A surface that mixes polar side chains with exposed hydrocarbon poses a double problem: a binder must cover the nonpolar groups without leaving buried amides and charges unpaired. The site here, on a bacterial CMP/dCMP-type deaminase domain-containing protein, spread this mixture across helices, strands and loops. The binder was a 119-residue nanobody.

Target sequence: MISFDEMEQVAHQLISPTQLNKYIKYGHVGAVIQSKSGHIYTGINIDTACSMGFCAEHGAIAEMIKQGETRIIRMIAVNRHGNILPPCGRCREFISQIHPENIHAEVKVTQEKVLLLSELLPFDWKKQY

Starting nanobody: QVQLVESGGGLVQPGGSLRLSCAASGFTLSGVGMYWVRQAPGKGPEWLSHMSKNGIFIKYTDSVKGRFTISRDNAKNTLYLQMNSLKPDDTAVYYCVAMVLTRILLKYWGQGTQVTVSS

All complexes were modeled, and all binding outcomes were predicted from them rather than measured. Residues are numbered sequentially along each chain, not by an antibody scheme. Each candidate was compared with its parent sequence, the best design up to that point.

## Candidate 1: Y35F/L101I

The binder with Y35F/L101I was predicted to outbind the starting design and became the parent sequence. In CDR1, Phe35 still rested against target Gln9 but lacked the hydroxyl that had bonded to the Gln9 backbone and Gln13. In CDR3, residue 101 shifted from target Ile40 to Val10 and Gln13. The branched isoleucine may have fitted this helix better, although neither substitution was tested alone.

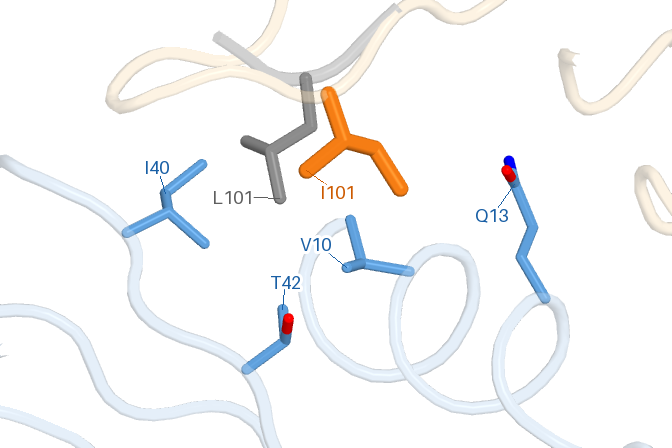
L101I is shown near target Val10, Gln13 and Ile40, with the old side chain gray, the new one orange and target residues blue. Only one of the repeated predictions is pictured each time, with dashes for its possible hydrogen bonds; some don't hold up in repeat predictions, and the text doesn't count them.

## Candidate 2: S52F/K107S

Predicted target engagement fell sharply with S52F/K107S, and the pair was discarded. Ser52 in CDR2 had touched target Gln13, and Lys107 in CDR3 had formed a salt bridge with target Glu6. The variant could not be placed reliably, perhaps because of crowding, the lost charge or both.

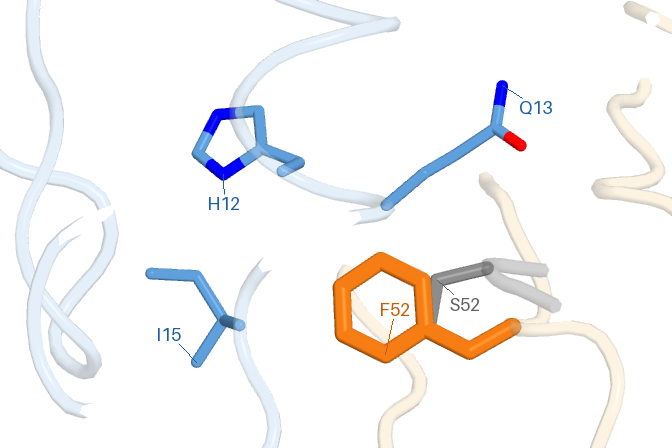
S52F is shown beside target His12, Gln13 and Ile15.

## Candidate 3: F35Y/T102G

With F35Y/T102G, the binder was expected to bind about equally well, so the parent sequence stayed. Tyr35 recovered its hydrogen bonds to target Gln9 and Gln13, while CDR3 residue 102 still only grazed target Ile40. The restored bonds may have done little more than repay the cost of displacing water.

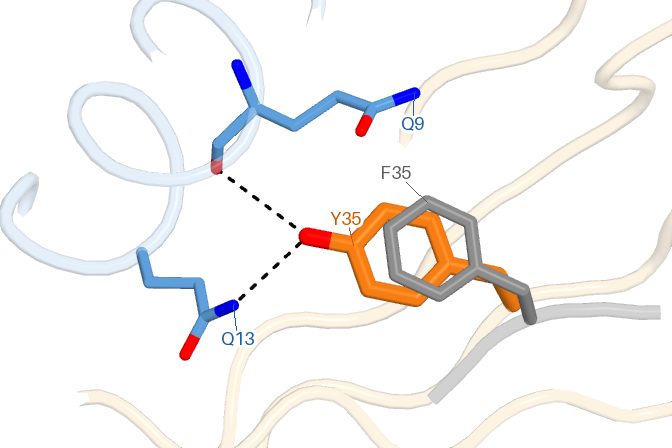
F35Y is shown with target Gln9 and Gln13.

## Candidate 4: N54W/I101N

For N54W/I101N, the prediction was greatly weakened binding, and neither substitution was kept. In CDR2, Trp54 remained against target Ser16 but lost the asparagine's hydrogen bond to the Ile15 backbone. Asn101 lost contact with target Gln13 and set a polar amide against nonpolar Val10. Either change could have been costly.

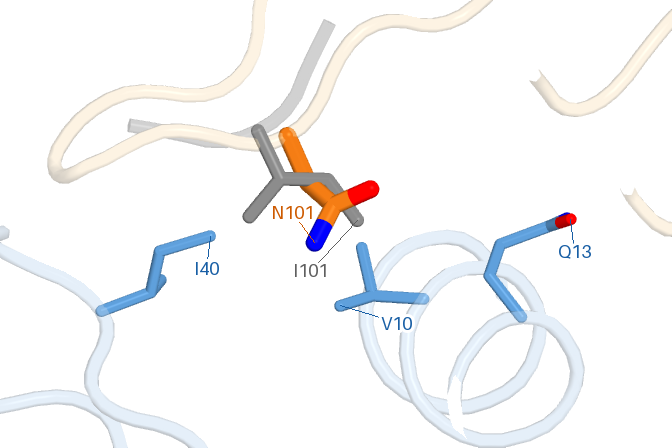
I101N is shown near target Val10, Gln13 and Ile40.

## Candidate 5: G33Y/T102Y

The modeled hold loosened greatly with G33Y/T102Y, which was rejected. Gly33 in CDR1 had bonded to target Gln13 through its backbone, and binder Thr102 had lain at the interface margin. No dependable complex emerged, possibly because there was too little room for the added rings.

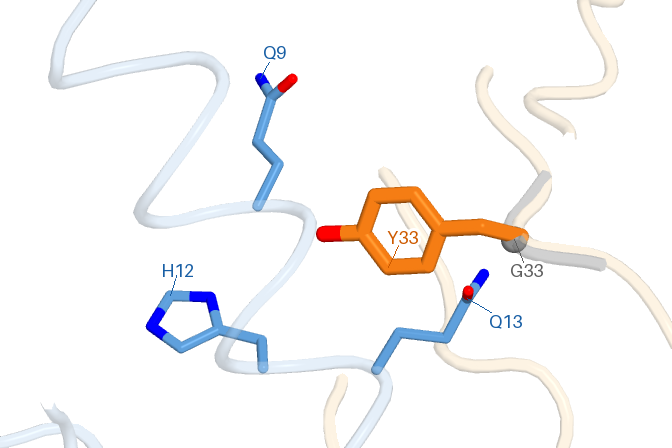
G33Y is shown with target Gln9, His12 and Gln13.

## Candidate 6: G33S/I101M

The binder with G33S/I101M fell far short of the parent sequence in predicted binding and was dropped. Its placement was uncertain. Serine may have disturbed the Gly33 backbone bond to target Gln13, or flexible methionine may have fitted target Val10 less well than isoleucine.

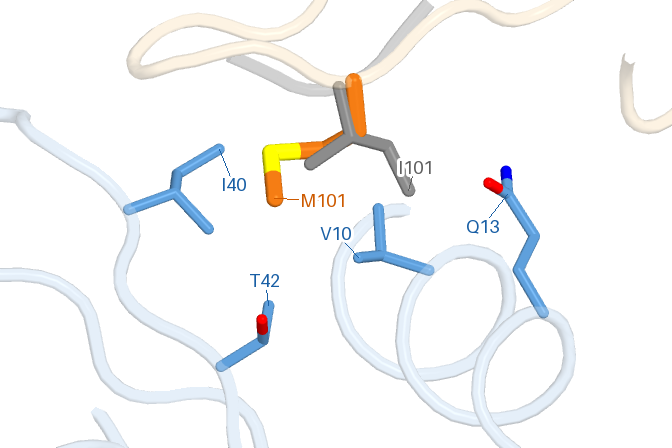
I101M is shown among target Val10, Gln13, Ile40 and Thr42.

## Candidate 7: R103L/L105W

R103L/L105W greatly reduced computed engagement and was not retained. In CDR3, Arg103 had lain against target His39 and Tyr41, paired backbones with Ile40 and formed a salt bridge with Glu63. Binder Leu105 had covered target Ile2, Glu6 and Val10. With no credible binding geometry, lost charge and excess bulk both remained possible causes.

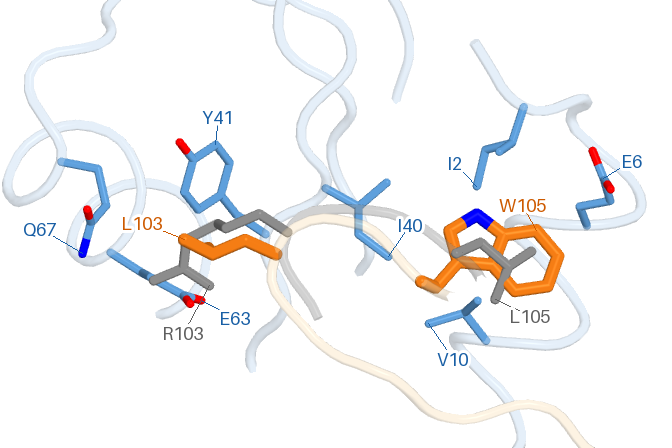
R103L/L105W is shown with target Ile2, Glu6, Val10, Tyr41 and Glu63.

## Candidate 8: F57H/M99N

Once F57H/M99N was introduced, the binder was expected to bind far worse, and the parent sequence stood. Phe57 in CDR2 had contacted target His12 and Gly82, and Met99 in CDR3 had met target Gln9 and Gln13. More polar replacements may have weakened this packing, but the model gave no trustworthy arrangement to inspect.

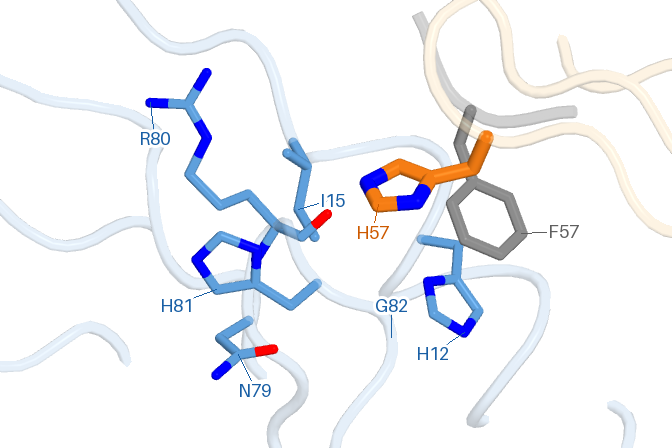
F57H is shown near target His12, Ile15, His81 and Gly82.

## Candidate 9: S52T

For S52T, the prediction was improved binding, and the substitution was carried forward. Thr52 kept the contact with target Gln13 and also reached His12. Nearby, binder His50 gained a hydrogen bond to target His12, binder Phe57 reached target His81, and the backbone bond to Gln13 passed from binder Gly33 to Lys53. The added methyl group plausibly filled a small gap against the helix.

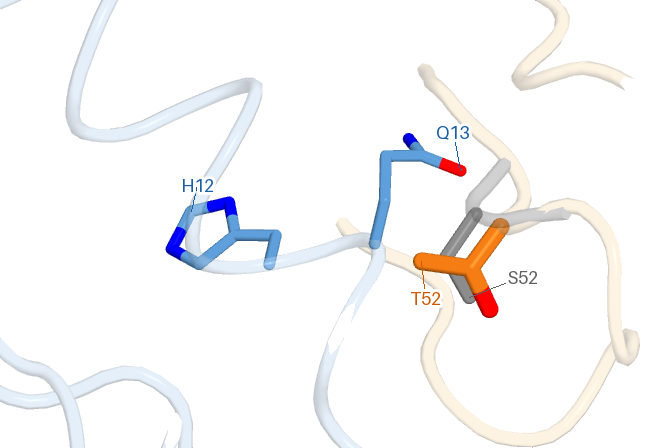
S52T is shown beside target His12 and Gln13.

## Candidate 10: G33E/R103D

With G33E/R103D present, the predicted hold was far looser, and the pair was rejected. No reliable complex was obtained. Aspartate would probably repel target Glu63, the former partner of Arg103, while Glu33 added bulk and charge where glycine had only brushed target Gln13.

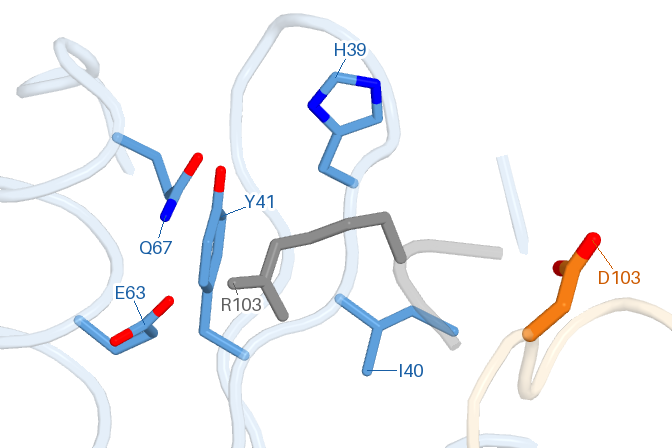
R103D is overlaid on the parent sequence's pose near target His39, Tyr41 and Glu63.

## Candidate 11: T52Q/R103Y

The binder with T52Q/R103Y was predicted to underperform the parent sequence by a wide margin and was discarded. Gln52 bonded to the backbone of target Gln13 and Ile15 but left His12, and binder Asn54 lost its own bond to Ile15. Tyr103 preserved the strand contacts and hydrogen-bonded to target Glu63 and Gln67, but could not form the salt bridge. The new bonds apparently did not offset these losses.

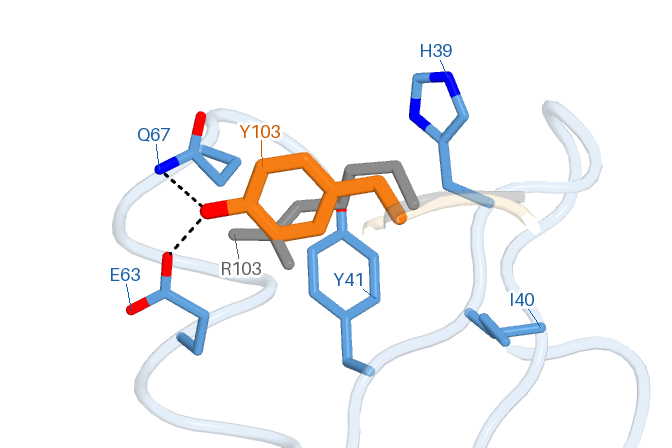
R103Y is shown with target His39, Tyr41, Glu63 and Gln67.

## Candidate 12: N54Y/T102M

Modeled engagement dropped steeply with N54Y/T102M, leaving the parent sequence in place. Asn54 had bonded to the backbone of target Ile15, whereas Thr102 had made little contact. Losing the compact amide was a plausible cause, but the variant's orientation was unresolved and methionine could also have contributed.

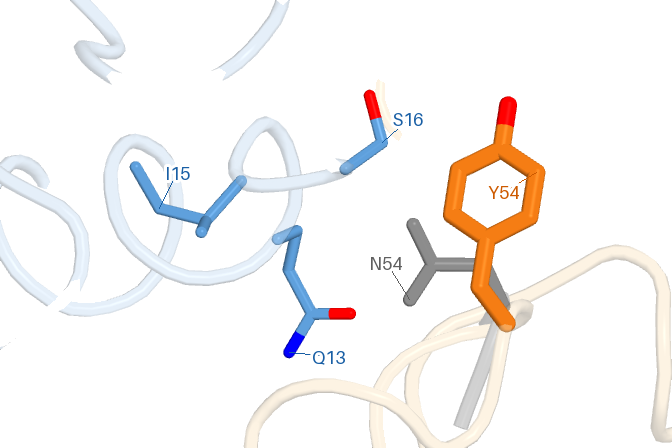
N54Y is shown near target Gln13, Ile15 and Ser16.

## Candidate 13: I101V/I104L

With I101V/I104L, the binder was expected to bind about as well as before, and neither substitution was adopted. Val101 retained target Val10 but no longer reached Gln13. In CDR3, Leu104 skimmed target Gly38, His39 and Ile40, where isoleucine had skimmed only Ile40. Nonpolar contact with Val10 may have been the main requirement at position 101.

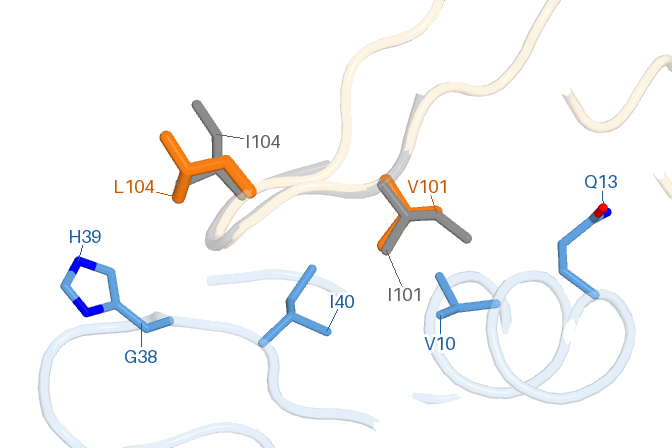
I101V/I104L is shown with target Val10, Gln13, Gly38, His39 and Ile40.

## Candidate 14: F57I/T102G

For F57I/T102G, the prediction was stronger binding, making this the parent sequence. Ile57 kept target His12 and Ile15 but gave up His81 and Gly82, while Gly102 remained marginal to target Ile40. Binder His50 switched its hydrogen bond from target His12 to Gln13, and binder Lys59 settled against His12. Glycine might have eased the CDR3 conformation, but the contacts did not clearly explain the gain.

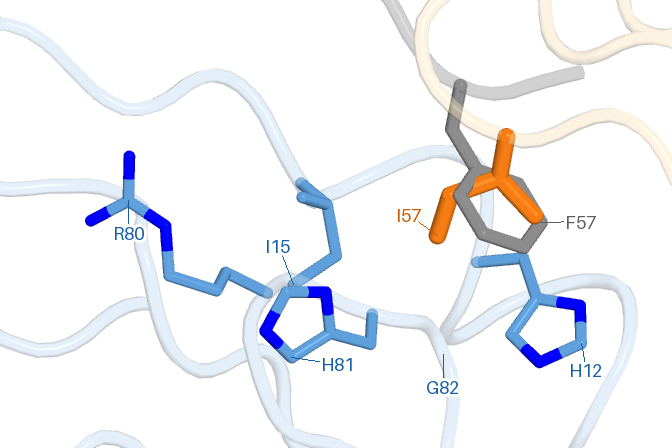
F57I is shown near target His12, Ile15, His81 and Gly82.

## Candidate 15: K59R/I104L

The computed hold stayed about the same with K59R/I104L, which was not carried forward. In CDR2, Arg59 left target His12 for hydrogen bonds to Asn83 and the backbone of His81 and Gly82. Binder Leu104 remained peripheral. The new loop contacts may simply have balanced the lost helix contact.

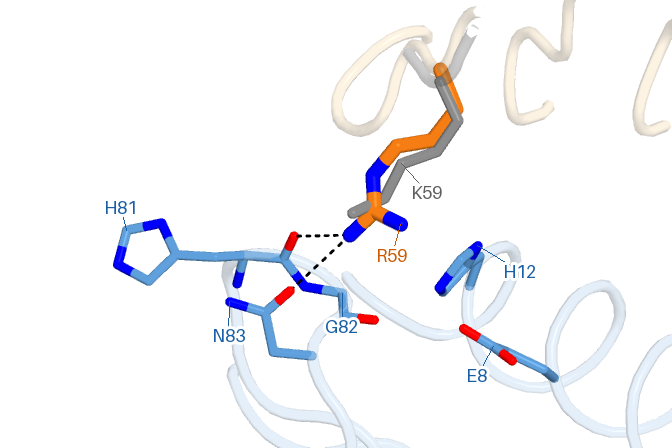
K59R is shown with target His12, His81, Gly82 and Asn83.

## Candidate 16: L29F/I57F

The binder with L29F/I57F was predicted to outbind the parent sequence and replaced it. Phe57 regained target His81 and Gly82, and binder Asn54 and Ile56 engaged target Ser16. Residue 29 in CDR1 made no persistent target contact before or after, so any contribution was probably indirect. Because candidate 14 had improved while losing Phe57, the ring alone could not be credited.

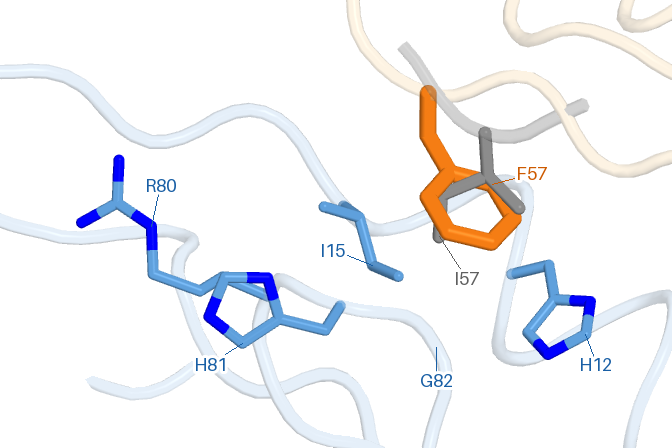
I57F is shown among target His12, Ile15, His81 and Gly82.

## Candidate 17: M99E/G102T

M99E/G102T sharply reduced predicted engagement and was rejected. Met99 had nestled against target Gln9 and Val10, whereas Glu99 scarcely reached Val10 and Gln13. Binder residue 102 stayed marginal. A carboxylate probably suited this partly nonpolar patch poorly, although losing glycine may also have mattered.

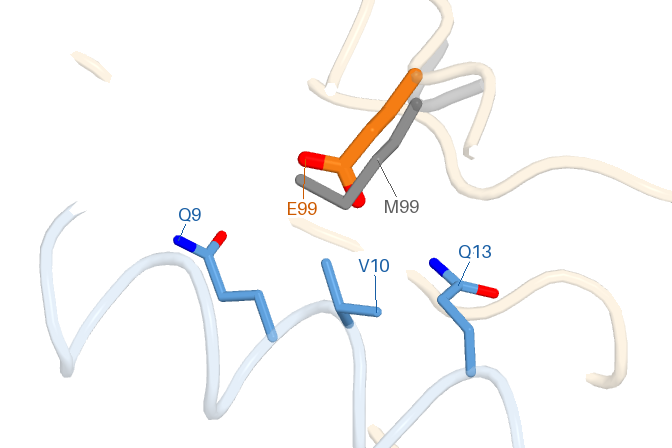
M99E is shown beside target Gln9, Val10 and Gln13.

## Candidate 18: K53H/K107Y

With K53H/K107Y, the binder was expected to bind comparably, and the parent sequence was retained. In CDR2, His53 packed against and hydrogen-bonded to target Gln13, which lysine had hardly touched. Tyr107 replaced the salt bridge to target Glu6 with a hydrogen bond. A gain at one position may have canceled a loss at the other.

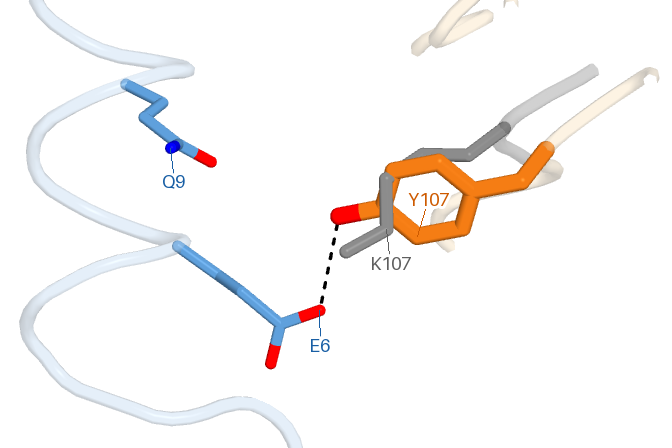
K107Y is shown with target Glu6 and Gln9.

## Final design and target preferences

Candidate 16 was the best design overall, with far better predicted binding than the start and a confidently modeled interface. It carried L29F/Y35F/S52T/L101I/T102G.

Final sequence: QVQLVESGGGLVQPGGSLRLSCAASGFTFSGVGMFWVRQAPGKGPEWLSHMTKNGIFIKYTDSVKGRFTISRDNAKNTLYLQMNSLKPDDTAVYYCVAMVIGRILLKYWGQGTQVTVSS

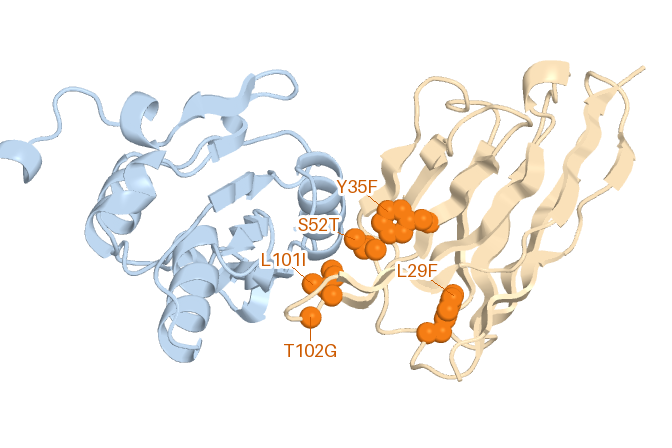
The final complex is shown with the target pale blue, the binder pale orange and side chains that differ from the start as orange spheres.

The predictions favored nonpolar coverage of the target helix around Gln9, Val10 and Gln13 by binder Phe35, Met99, Ile101 and Leu105. At binder position 52 they favored compact threonine, the only substitution shown to help on its own. Binder His50 and Lys59 met target His12, Asn54 and Ile56 met target Ser16, and Phe57 spanned from target His12 to the His81 loop, although isoleucine also served there. Binder Phe29 and Gly102 accompanied gains despite little target contact.

The favored designs also paired positive side chains with the target's acids. Binder Arg103 lay along the Ile40 strand and reached Glu63, and every candidate replacing it fared far worse, though always alongside another substitution. Binder Lys107, opposite Glu6, appeared more replaceable.

The predictions disfavored combinations that put bulky residues at binder positions 52 or 54, replaced Gly33, or introduced polar side chains at 99 or 101. Added hydrogen bonds did not reliably improve predicted binding, which appeared to depend more on close nonpolar fit and on preserving the charge pair with target Glu63.